The target here is an NADPH-dependent FMN reductase-like domain-containing protein from Archaea, and the sequence shown may be just one domain of it. The binder is a minibinder of 80 residues.

Target sequence: MSYLVISTSLREGSRSKIMAKVLAESVKDSEFFDLQNNPLPMCDGDKCYDLPEVIDFRKKVKNAKGIIMAIPIYNFNVSSGAKNVIELGGKMLYDKVFGFICAAGGKSSYMSVMSFANSLMIDYRCIIIPKFVYALKNDFDGNKITSPEIKQRISELGKDLIRISEALS
Starting binder sequence: GGSDDEDEFFEDDKEVIKMQRQLFKDLEEFFEELFEEDDDDEDDEEEEEAMEAFQQFQERKTRQFLRALEEAQERRARRG

A model of the two together, with the target as the first chain:
Amino acid sequence: MSYLVISTSLREGSRSKIMAKVLAESVKDSEFFDLQNNPLPMCDGDKCYDLPEVIDFRKKVKNAKGIIMAIPIYNFNVSSGAKNVIELGGKMLYDKVFGFICAAGGKSSYMSVMSFANSLMIDYRCIIIPKFVYALKNDFDGNKITSPEIKQRISELGKDLIRISEALS
Amino acid sequence: GGSDDEDEFFEDDKEVIKMQRQLFKDLEEFFEELFEEDDDDEDDEEEEEAMEAFQQFQERKTRQFLRALEEAQERRARRG
């Protein structure tokens, strides 16, 4: 698989997961990796890397050209699940293309993912897709995306993922 | 560069990384300019206009970045 779409939410009814599924369906040669169905341990910086589920996860990261991470935004920051994914991926993240799908409670946290993106650039030389998806509750009706703008931005993110990843291959 | 002890990025890769860091700095700076919290007269329409302006800026920067990646790849291919 050339692309990995990681849903980091642990919440039932996750809006970031809904958007991630839509993106994954539109990107050929992608794998959807859902933390709710594939639980990972909290990173301890040591023995966690010997666990089969972490070894399997790191292999998926290593094999991907580009990664989309779907993240609930909590406390003006990425969720702890998103941070843990990066800690477990570790050196396998070097030189990856990264894009983001964010679900948040309000507009004021729009840029909160940028510090996380900056860390990926600094620590792992990731190339970050500058345009990301950021959706609020009113972009949805239940489990369905109703905002045409959000649908368009998801489509564009998938295209940018492929275009940037292929340009770097 | 195939020297055994060289740990340097390929020159085009270093340029892309520098441009990306500047791009993100520009995005953060523009967002801060558009969404200052001390605006007493800001209403929902003004906030929506600011977000649209930011997203247009973000789109332009993304297109510039994509173009730079393609040009770097073309230069690499020509140099062989």

The starting design lays two helices against the target. Along helix 1, the binder's Leu23, Phe24 and Phe31 rest on an oily strip formed by the target's Tyr110, Met111, Met114, Met121, Ile128 and Pro130, while its Gln20 reaches the target backbone at Cys126 and Ile128. Along helix 2, the binder's Met51 and Phe54 cover target Tyr110, and its Leu66 and Leu69 sit near target Ile164. Charged pairs surround this core: binder Glu59 with target Lys131, binder Arg63 with target Asp160, and binder Glu70 with target Arg163.

Everything below, structures and outcomes alike, is computed by a model that scores predicted interfaces; nothing has been measured at the bench. Each candidate is compared with the best design so far, which at first is the starting design.

The first candidate carries Q20V + F54N. Predicted binding by this variant trails that of the best design so far by a wide margin, so neither edit is kept. In the starting design, the binder's Gln20 hydrogen-bonds to the target backbone at Cys126 and Ile128, and its Phe54 lies against target Tyr110 and Met111. The model finds no trustworthy placement for the variant, so its new contacts can't be read. Putting small, polar asparagine where an aromatic ring met oily neighbors is a likely cost, but valine also gives up hydrogen bonds, and the pair can't be separated.

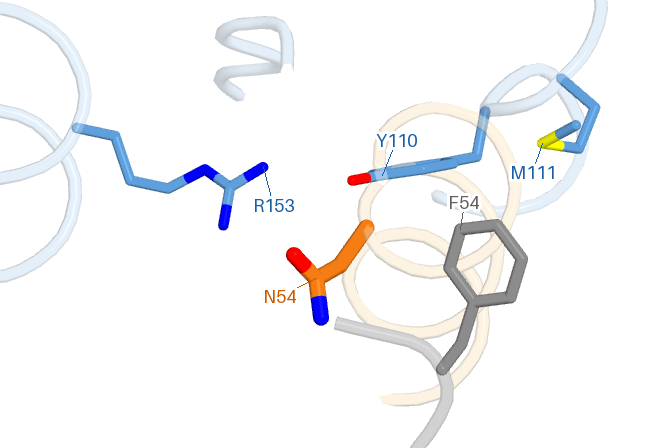
F54N, with the variant laid onto the earlier design's pose: old side chain in gray, new one in orange, and target Tyr110, Met111 and Arg153 in blue. Only one of the repeated predictions is pictured each time, with dashes for its possible hydrogen bonds; a bond that most other predictions lack is treated as absent in the text.

Next comes F54N + E59D. Binding strength for this variant is predicted to be far lower than for the best design so far, which stays unchanged. The binder's Glu59 pairs with target Lys131, though it also sits near target Glu156, a like charge. Aspartate keeps the negative charge on a shorter side chain. Again the pose is unreliable. F54N is common to both candidates so far, which suggests that losing the ring matters, but neither candidate tests it alone.

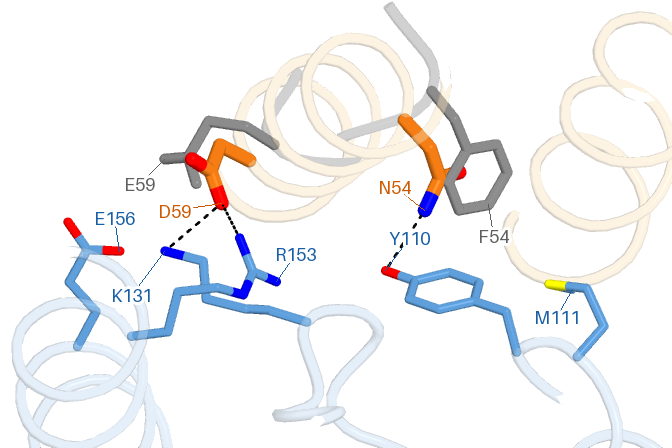
F54N and E59D, shown with target Tyr110, Met111, Lys131, Arg153 and Glu156.

The next candidate pairs Q20N + E70Q. If both edits are made, binding to the target is predicted to be better, and both are carried forward. The binder's Asn20 keeps a hydrogen bond to the backbone of target Ile128 and packs against Ile127 and Ile128, but gives up the Cys126 backbone bond and the contact with Met121. At position 70, the salt bridge with target Arg163 disappears and glutamine makes no lasting contact. Nearby, binder Ile17 now touches target Ile127. These changes don't clearly explain the gain, and the credit can't be divided between the two edits.

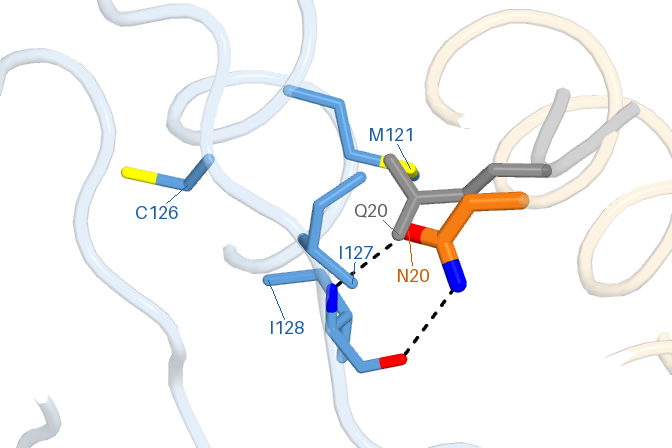
Q20N, shown with target Met121, Cys126, Ile127 and Ile128.

E47Y is tried alone. Predicted binding by the E47Y variant surpasses that of the best design so far, and the tyrosine is kept. Both the old Glu47 and the new Tyr47 lie against target Lys107, but binder Asp44 now forms a salt bridge with that lysine. Perhaps the ring suits the lysine's long carbon chain while Asp44 answers its charge. The gain comes despite two losses elsewhere: binder Gln58's hydrogen bond to target Tyr110 and binder Phe65's contact with target Pro130.

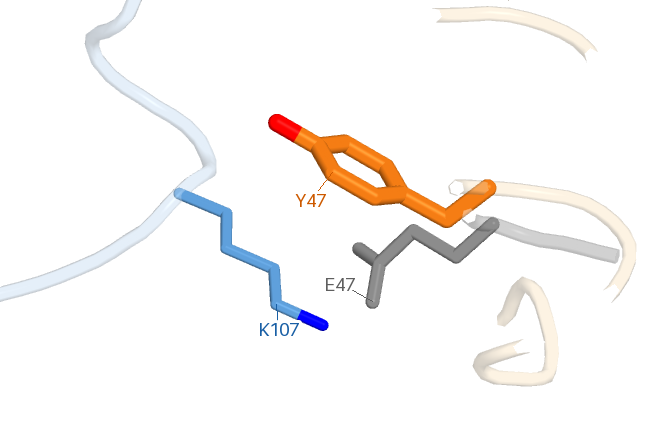
E47Y, shown with target Lys107.

The following candidate makes E28D + L69E. Binding strength for this variant seems far lower than for the best design so far, by the model's estimate, and both edits are dropped. The binder's Glu28 had rested on target Met114, and its Leu69 on target Ile164, Ala167 and Leu168. The variant has no dependable pose. A charged glutamate is a poor match for the oily patch that Leu69 covered, which is a plausible reason for the drop, though the shorter acid at position 28 may contribute.

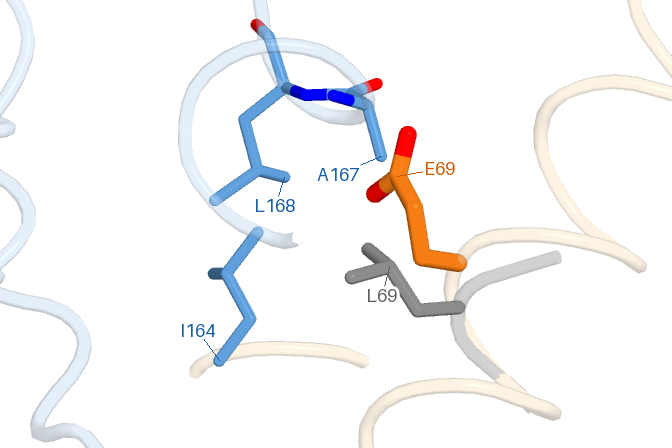
L69E, with the variant laid onto the earlier design's pose, shown with target Ile164, Ala167 and Leu168.

Now D44L + Q58F. If these edits are made, binding to the target is predicted to be much poorer, so the best design so far stands. Binder Asp44 had been paired with target Lys107. Binder Gln58 had lain along target Lys131 and hydrogen-bonded to both Arg153 and the backbone of Pro130. Leucine and phenylalanine can supply none of that polar contact, which probably hurts beside so much positive charge. With no reliable pose, the share of each edit stays unknown.

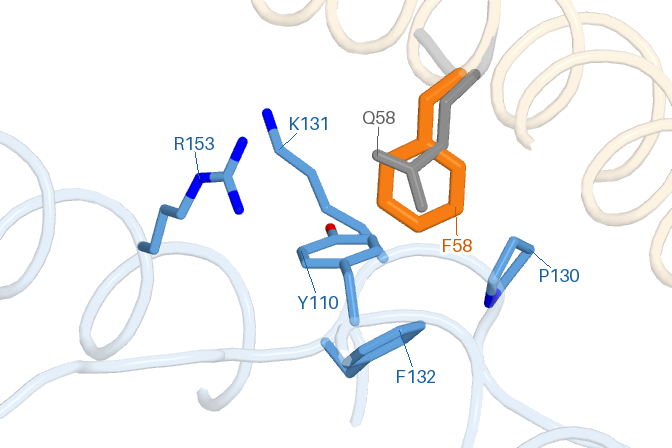
Q58F, shown with target Tyr110, Pro130, Lys131, Phe132 and Arg153.

The next candidate carries N20M + T62V. Predicted binding by this variant falls far behind that of the best design so far, and neither edit is retained. Binder Asn20 had packed on target Ile127 and Ile128 while hydrogen-bonding to the backbone of Ile128; binder Thr62 had touched target Pro130 and Lys131. Methionine offers more oily surface but cannot replace Asn20's hydrogen bond, a likely part of the loss. The model again settles on no credible pose, and the valine's effect can't be told apart.

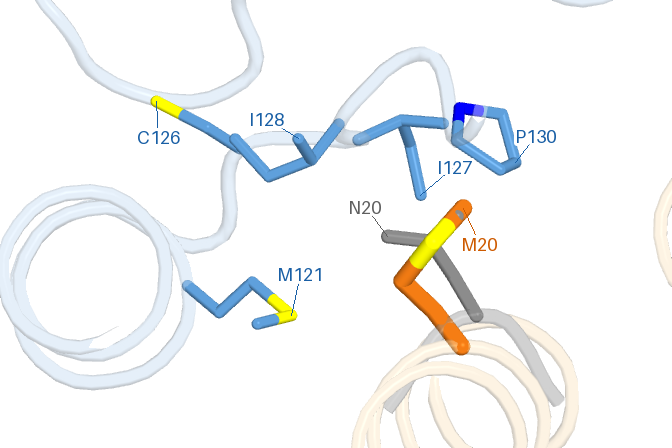
N20M, shown with target Met121, Cys126, Ile127, Ile128 and Pro130.

I17L stands alone. Binding strength for the I17L variant is predicted to be about level with that of the best design so far, and Ile17 stays. Isoleucine had touched target Ile127; leucine touches both Arg125 and Ile127. Binder Glu28 also picks up target Met111, and binder Arg76 moves its hydrogen bond from the backbone of target Ala167 to that of Ser169. The two side chains are equally oily and the same size, which fits the flat result.

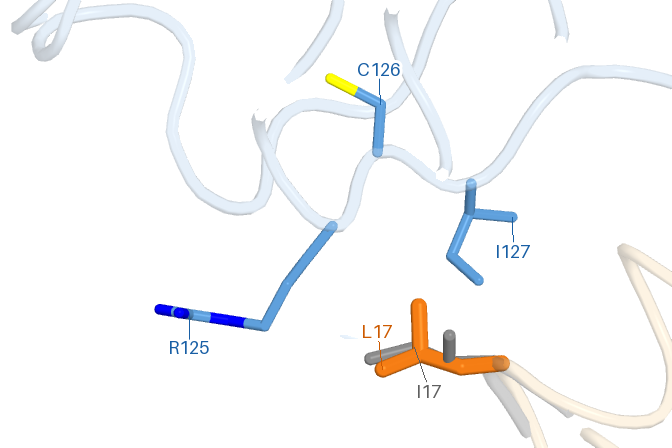
I17L, shown with target Arg125, Cys126 and Ile127.

Next is Q58E + F65L. If both edits are made, binding to the target is predicted to be better, and both are carried forward. The binder's Glu58 forms a salt bridge with target Arg153, hydrogen-bonds to Tyr110 and to the backbone of Phe132, and lies against Tyr110 and Lys131. Leu65 keeps the contact Phe65 had with target Ile127. Binder Phe24, Leu27 and Gln55 gain contact with target Phe132, Pro130 and Arg153 respectively, while Ile17 loses Ile127, Glu28 loses Met114, and Arg21 loses a hydrogen bond to the backbone of Met121. A negative charge beside Arg153 and Lys131 is a sensible explanation, but the smaller Leu65 may share the credit.

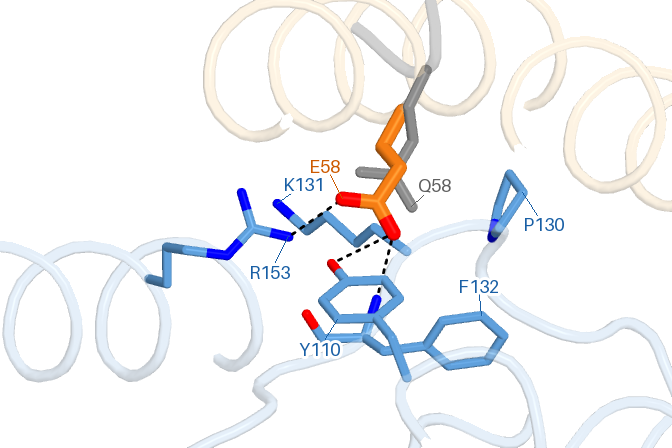
Q58E, shown with target Tyr110, Pro130, Lys131, Phe132 and Arg153.

The candidate after that makes I17T + E58Y. Predicted binding by this variant trails that of the best design so far by a large margin, so Ile17 and Glu58 remain. Ile17 now lies against target Arg125, and Glu58 holds the salt bridge and hydrogen bonds just described. Tyrosine has no negative charge to offer Arg153, a probable cost. Threonine is also less oily than isoleucine, and without a dependable pose the two effects stay tangled.

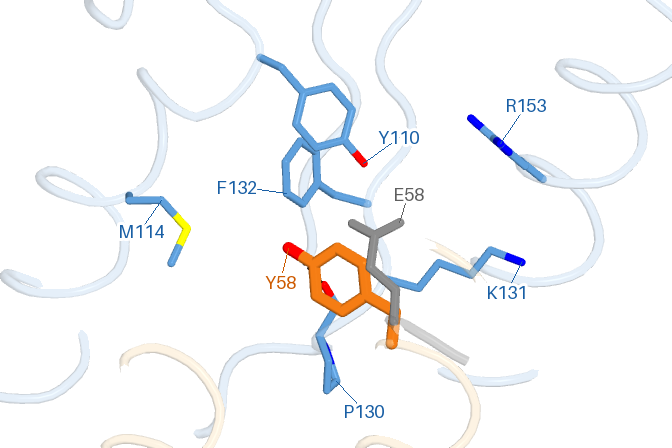
E58Y, shown with target Tyr110, Met114, Pro130, Lys131, Phe132 and Arg153.

Q55N is a single edit. Binding strength for the Q55N variant seems lower than for the best design so far, according to the model, and Gln55 is kept. Asparagine still lies against target Arg153 and even adds a hydrogen bond to it, while binder Glu28 gains Met111 and Met114. However, binder Glu59 loses its salt bridge with Arg153 and its packing on Lys131, and Glu58 loses its packing on Tyr110. The new hydrogen bond apparently doesn't make up for the lost charge pairing.

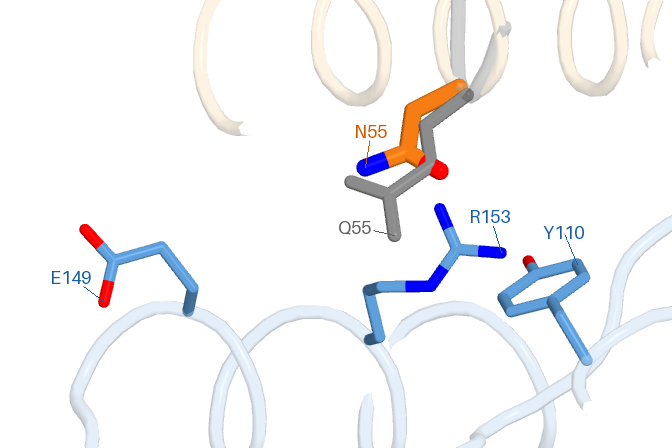
Q55N, shown with target Tyr110, Glu149 and Arg153.

With N20V, position 20 is changed by itself. If this edit is made, binding to the target is predicted to be poorer, so Asn20 stays. Valine packs on target Met121 and Ile127, but the hydrogen bond to the backbone of Ile128 is gone, since valine's side chain cannot form one. That is the likeliest reason for the decline, although binder Glu59 also loses its salt bridge with target Arg153.

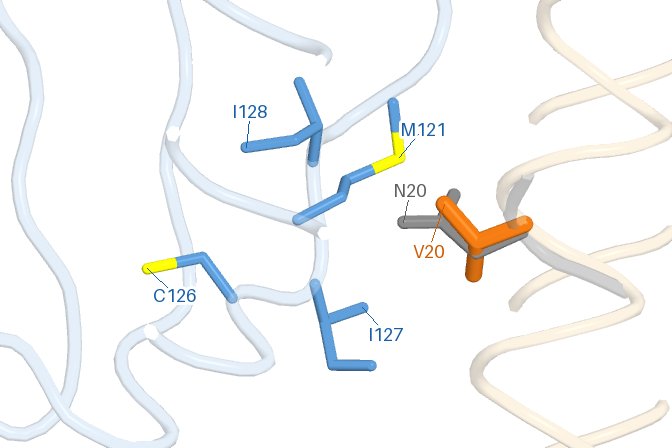
N20V, shown with target Met121, Cys126, Ile127 and Ile128.

T62D is also made alone. Predicted binding by the T62D variant is far weaker than that of the best design so far, and Thr62 is retained. Threonine had touched target Pro130 and Asp160. Aspartate instead places a negative charge near the negative Asp160, and repulsion between them probably accounts for much of the loss. The disturbance reaches further: binder Phe24 loses target Phe132, and binder Glu58 loses both its packing on Tyr110 and its hydrogen bond to the backbone of Phe132.

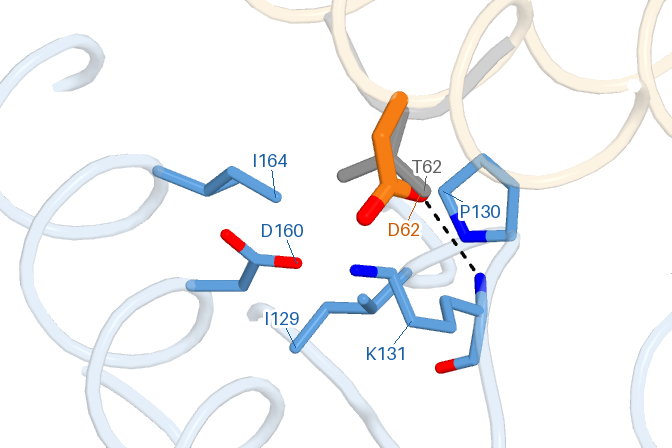
T62D, shown with target Ile129, Pro130, Lys131, Asp160 and Ile164.

F31Y adds a hydroxyl to an aromatic ring. Binding strength for the F31Y variant is predicted to be roughly level with that of the best design so far, and Phe31 stays. Either ring lies against target Tyr110 and Met111, and no other contact changes. The ring seems to do the work here, with the hydroxyl finding no partner.

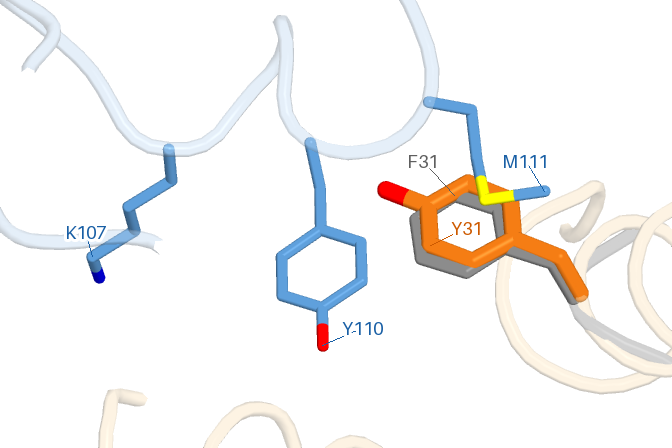
F31Y, shown with target Lys107, Tyr110 and Met111.

The next candidate combines L23V + Q73L. If both edits are made, binding to the target is predicted to be much poorer, and both are set aside. Leu23 had only grazed target Pro130, and Val23 packs on it more firmly. Gln73 had hydrogen-bonded to the backbone of target Glu166 and Ala167; leucine cannot, and merely skims Ala167. Losing those bonds is a reasonable suspect, but other contacts go too, including binder Glu59's salt bridge with target Arg153, and the edits weren't tested apart.

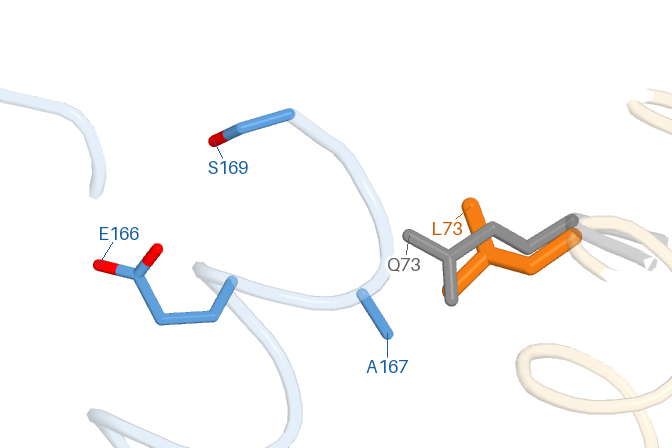
Q73L, shown with target Glu166, Ala167 and Ser169.

E48N + L66F follows. Predicted binding by this variant resembles that of the best design so far, which is left as it is. Glu48 had hardly met target Lys107, and Asn48 makes no lasting contact. Phe66 keeps target Arg163 and Ile164 and adds Ala167, while binder Leu65 gains Ile164. Against that, binder Arg63 loses its salt bridge with target Asp160, and Gln73 loses its hydrogen bond to the backbone of Glu166. Gains and losses may simply cancel.

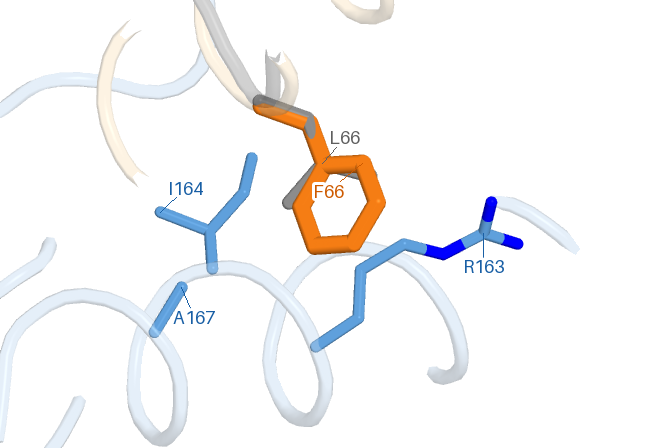
L66F, shown with target Arg163, Ile164 and Ala167.

I17L returns, this time on a design that already has Glu58 and Leu65. Binding strength for the I17L variant again seems about level with that of the best design so far, in the model's view, and Ile17 stays. Leucine keeps target Arg125 and adds Ile127, while binder Arg63 loses its salt bridge with Asp160 but also its closeness to the like-charged Arg163. As before, swapping one oily side chain for another of equal size changes little.

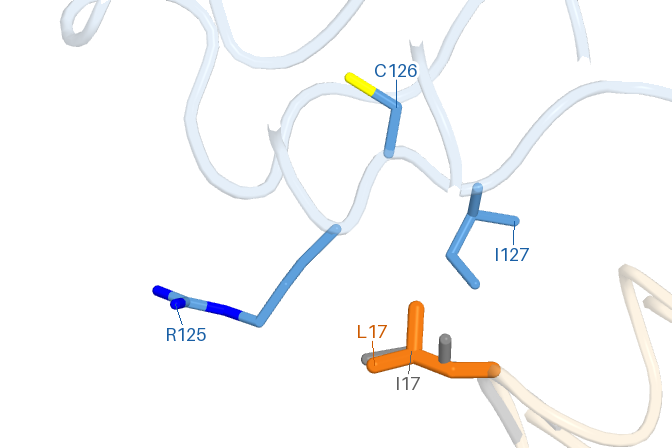
I17L in the later design, shown with target Arg125, Cys126 and Ile127.

The next candidate makes I17R + L65F. If these edits are made, binding to the target is predicted to be poorer, and neither is kept. Arg17 looks busy: it forms a salt bridge with target Asp95, hydrogen-bonds to the backbone of Arg125 and packs on Ile127. Phe65 still touches Ile127. Yet binder Phe24 loses target Phe132, Leu27 loses Pro130, and Phe54 loses Met111. The new polar contacts seem not to repay those oily ones, though which edit is responsible is unclear.

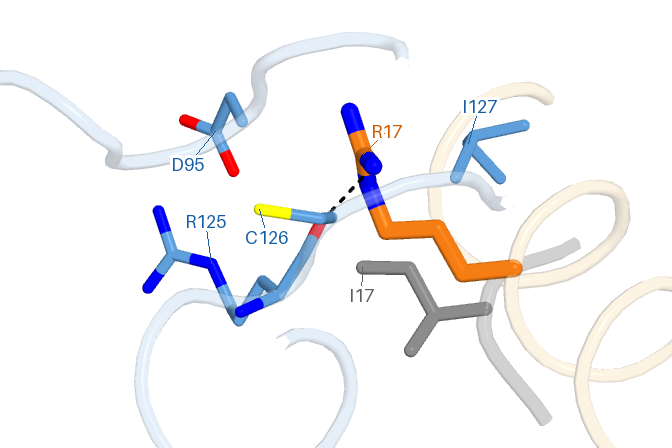
I17R, shown with target Asp95, Arg125, Cys126 and Ile127.

The overall best is therefore the design that carries Q20N, E47Y, Q58E, F65L and E70Q, and its predicted binding is far better than that of the starting design.

Final binder sequence: GGSDDEDEFFEDDKEVIKMNRQLFKDLEEFFEELFEEDDDDEDDEEYEEAMEAFQQFEERKTRQLLRALQEAQERRARRG

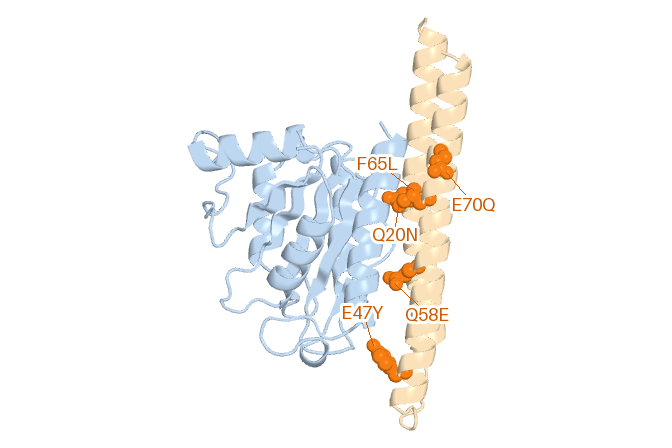
The whole final complex, with the target in pale blue, the binder in pale orange, and the side chains that differ from the start as orange spheres.

What does this target want from a binder? The predictions favor an oily core ringed by well-placed polar and charged groups. Aromatic rings at binder positions 31 and 54 suit target Tyr110 and Met111. Position 31 accepts phenylalanine or tyrosine, while asparagine at 54 fared badly both times, always with a second edit. Positions 66 and 69 favor oily side chains near target Ile164; a glutamate at 69 came with a steep predicted loss, again in company.

Position 20 wants a polar side chain that can reach the target backbone around Ile128. Asparagine serves well, and valine, tested alone, does worse. At position 73, glutamine's similar reach to the backbone of Glu166 and Ala167 looks worth keeping.

Near target Arg153 and Lys131, acids at positions 58 and 59 look well matched, and a glutamine at 55 is preferred to asparagine. Near target Lys107, a tyrosine at 47 beside an acid at 44 is favored. Charge has to be placed with care, though: an aspartate at 62, facing target Asp160, is clearly disfavored.

Position 17 tolerates isoleucine or leucine equally, so it offers little to gain from that swap. The broader lesson is that a new contact is not automatically an improvement. Asparagine at 55 and arginine at 17 both gained polar contacts in variants predicted to bind less well, so it pays to check what the rest of the interface gives up in exchange.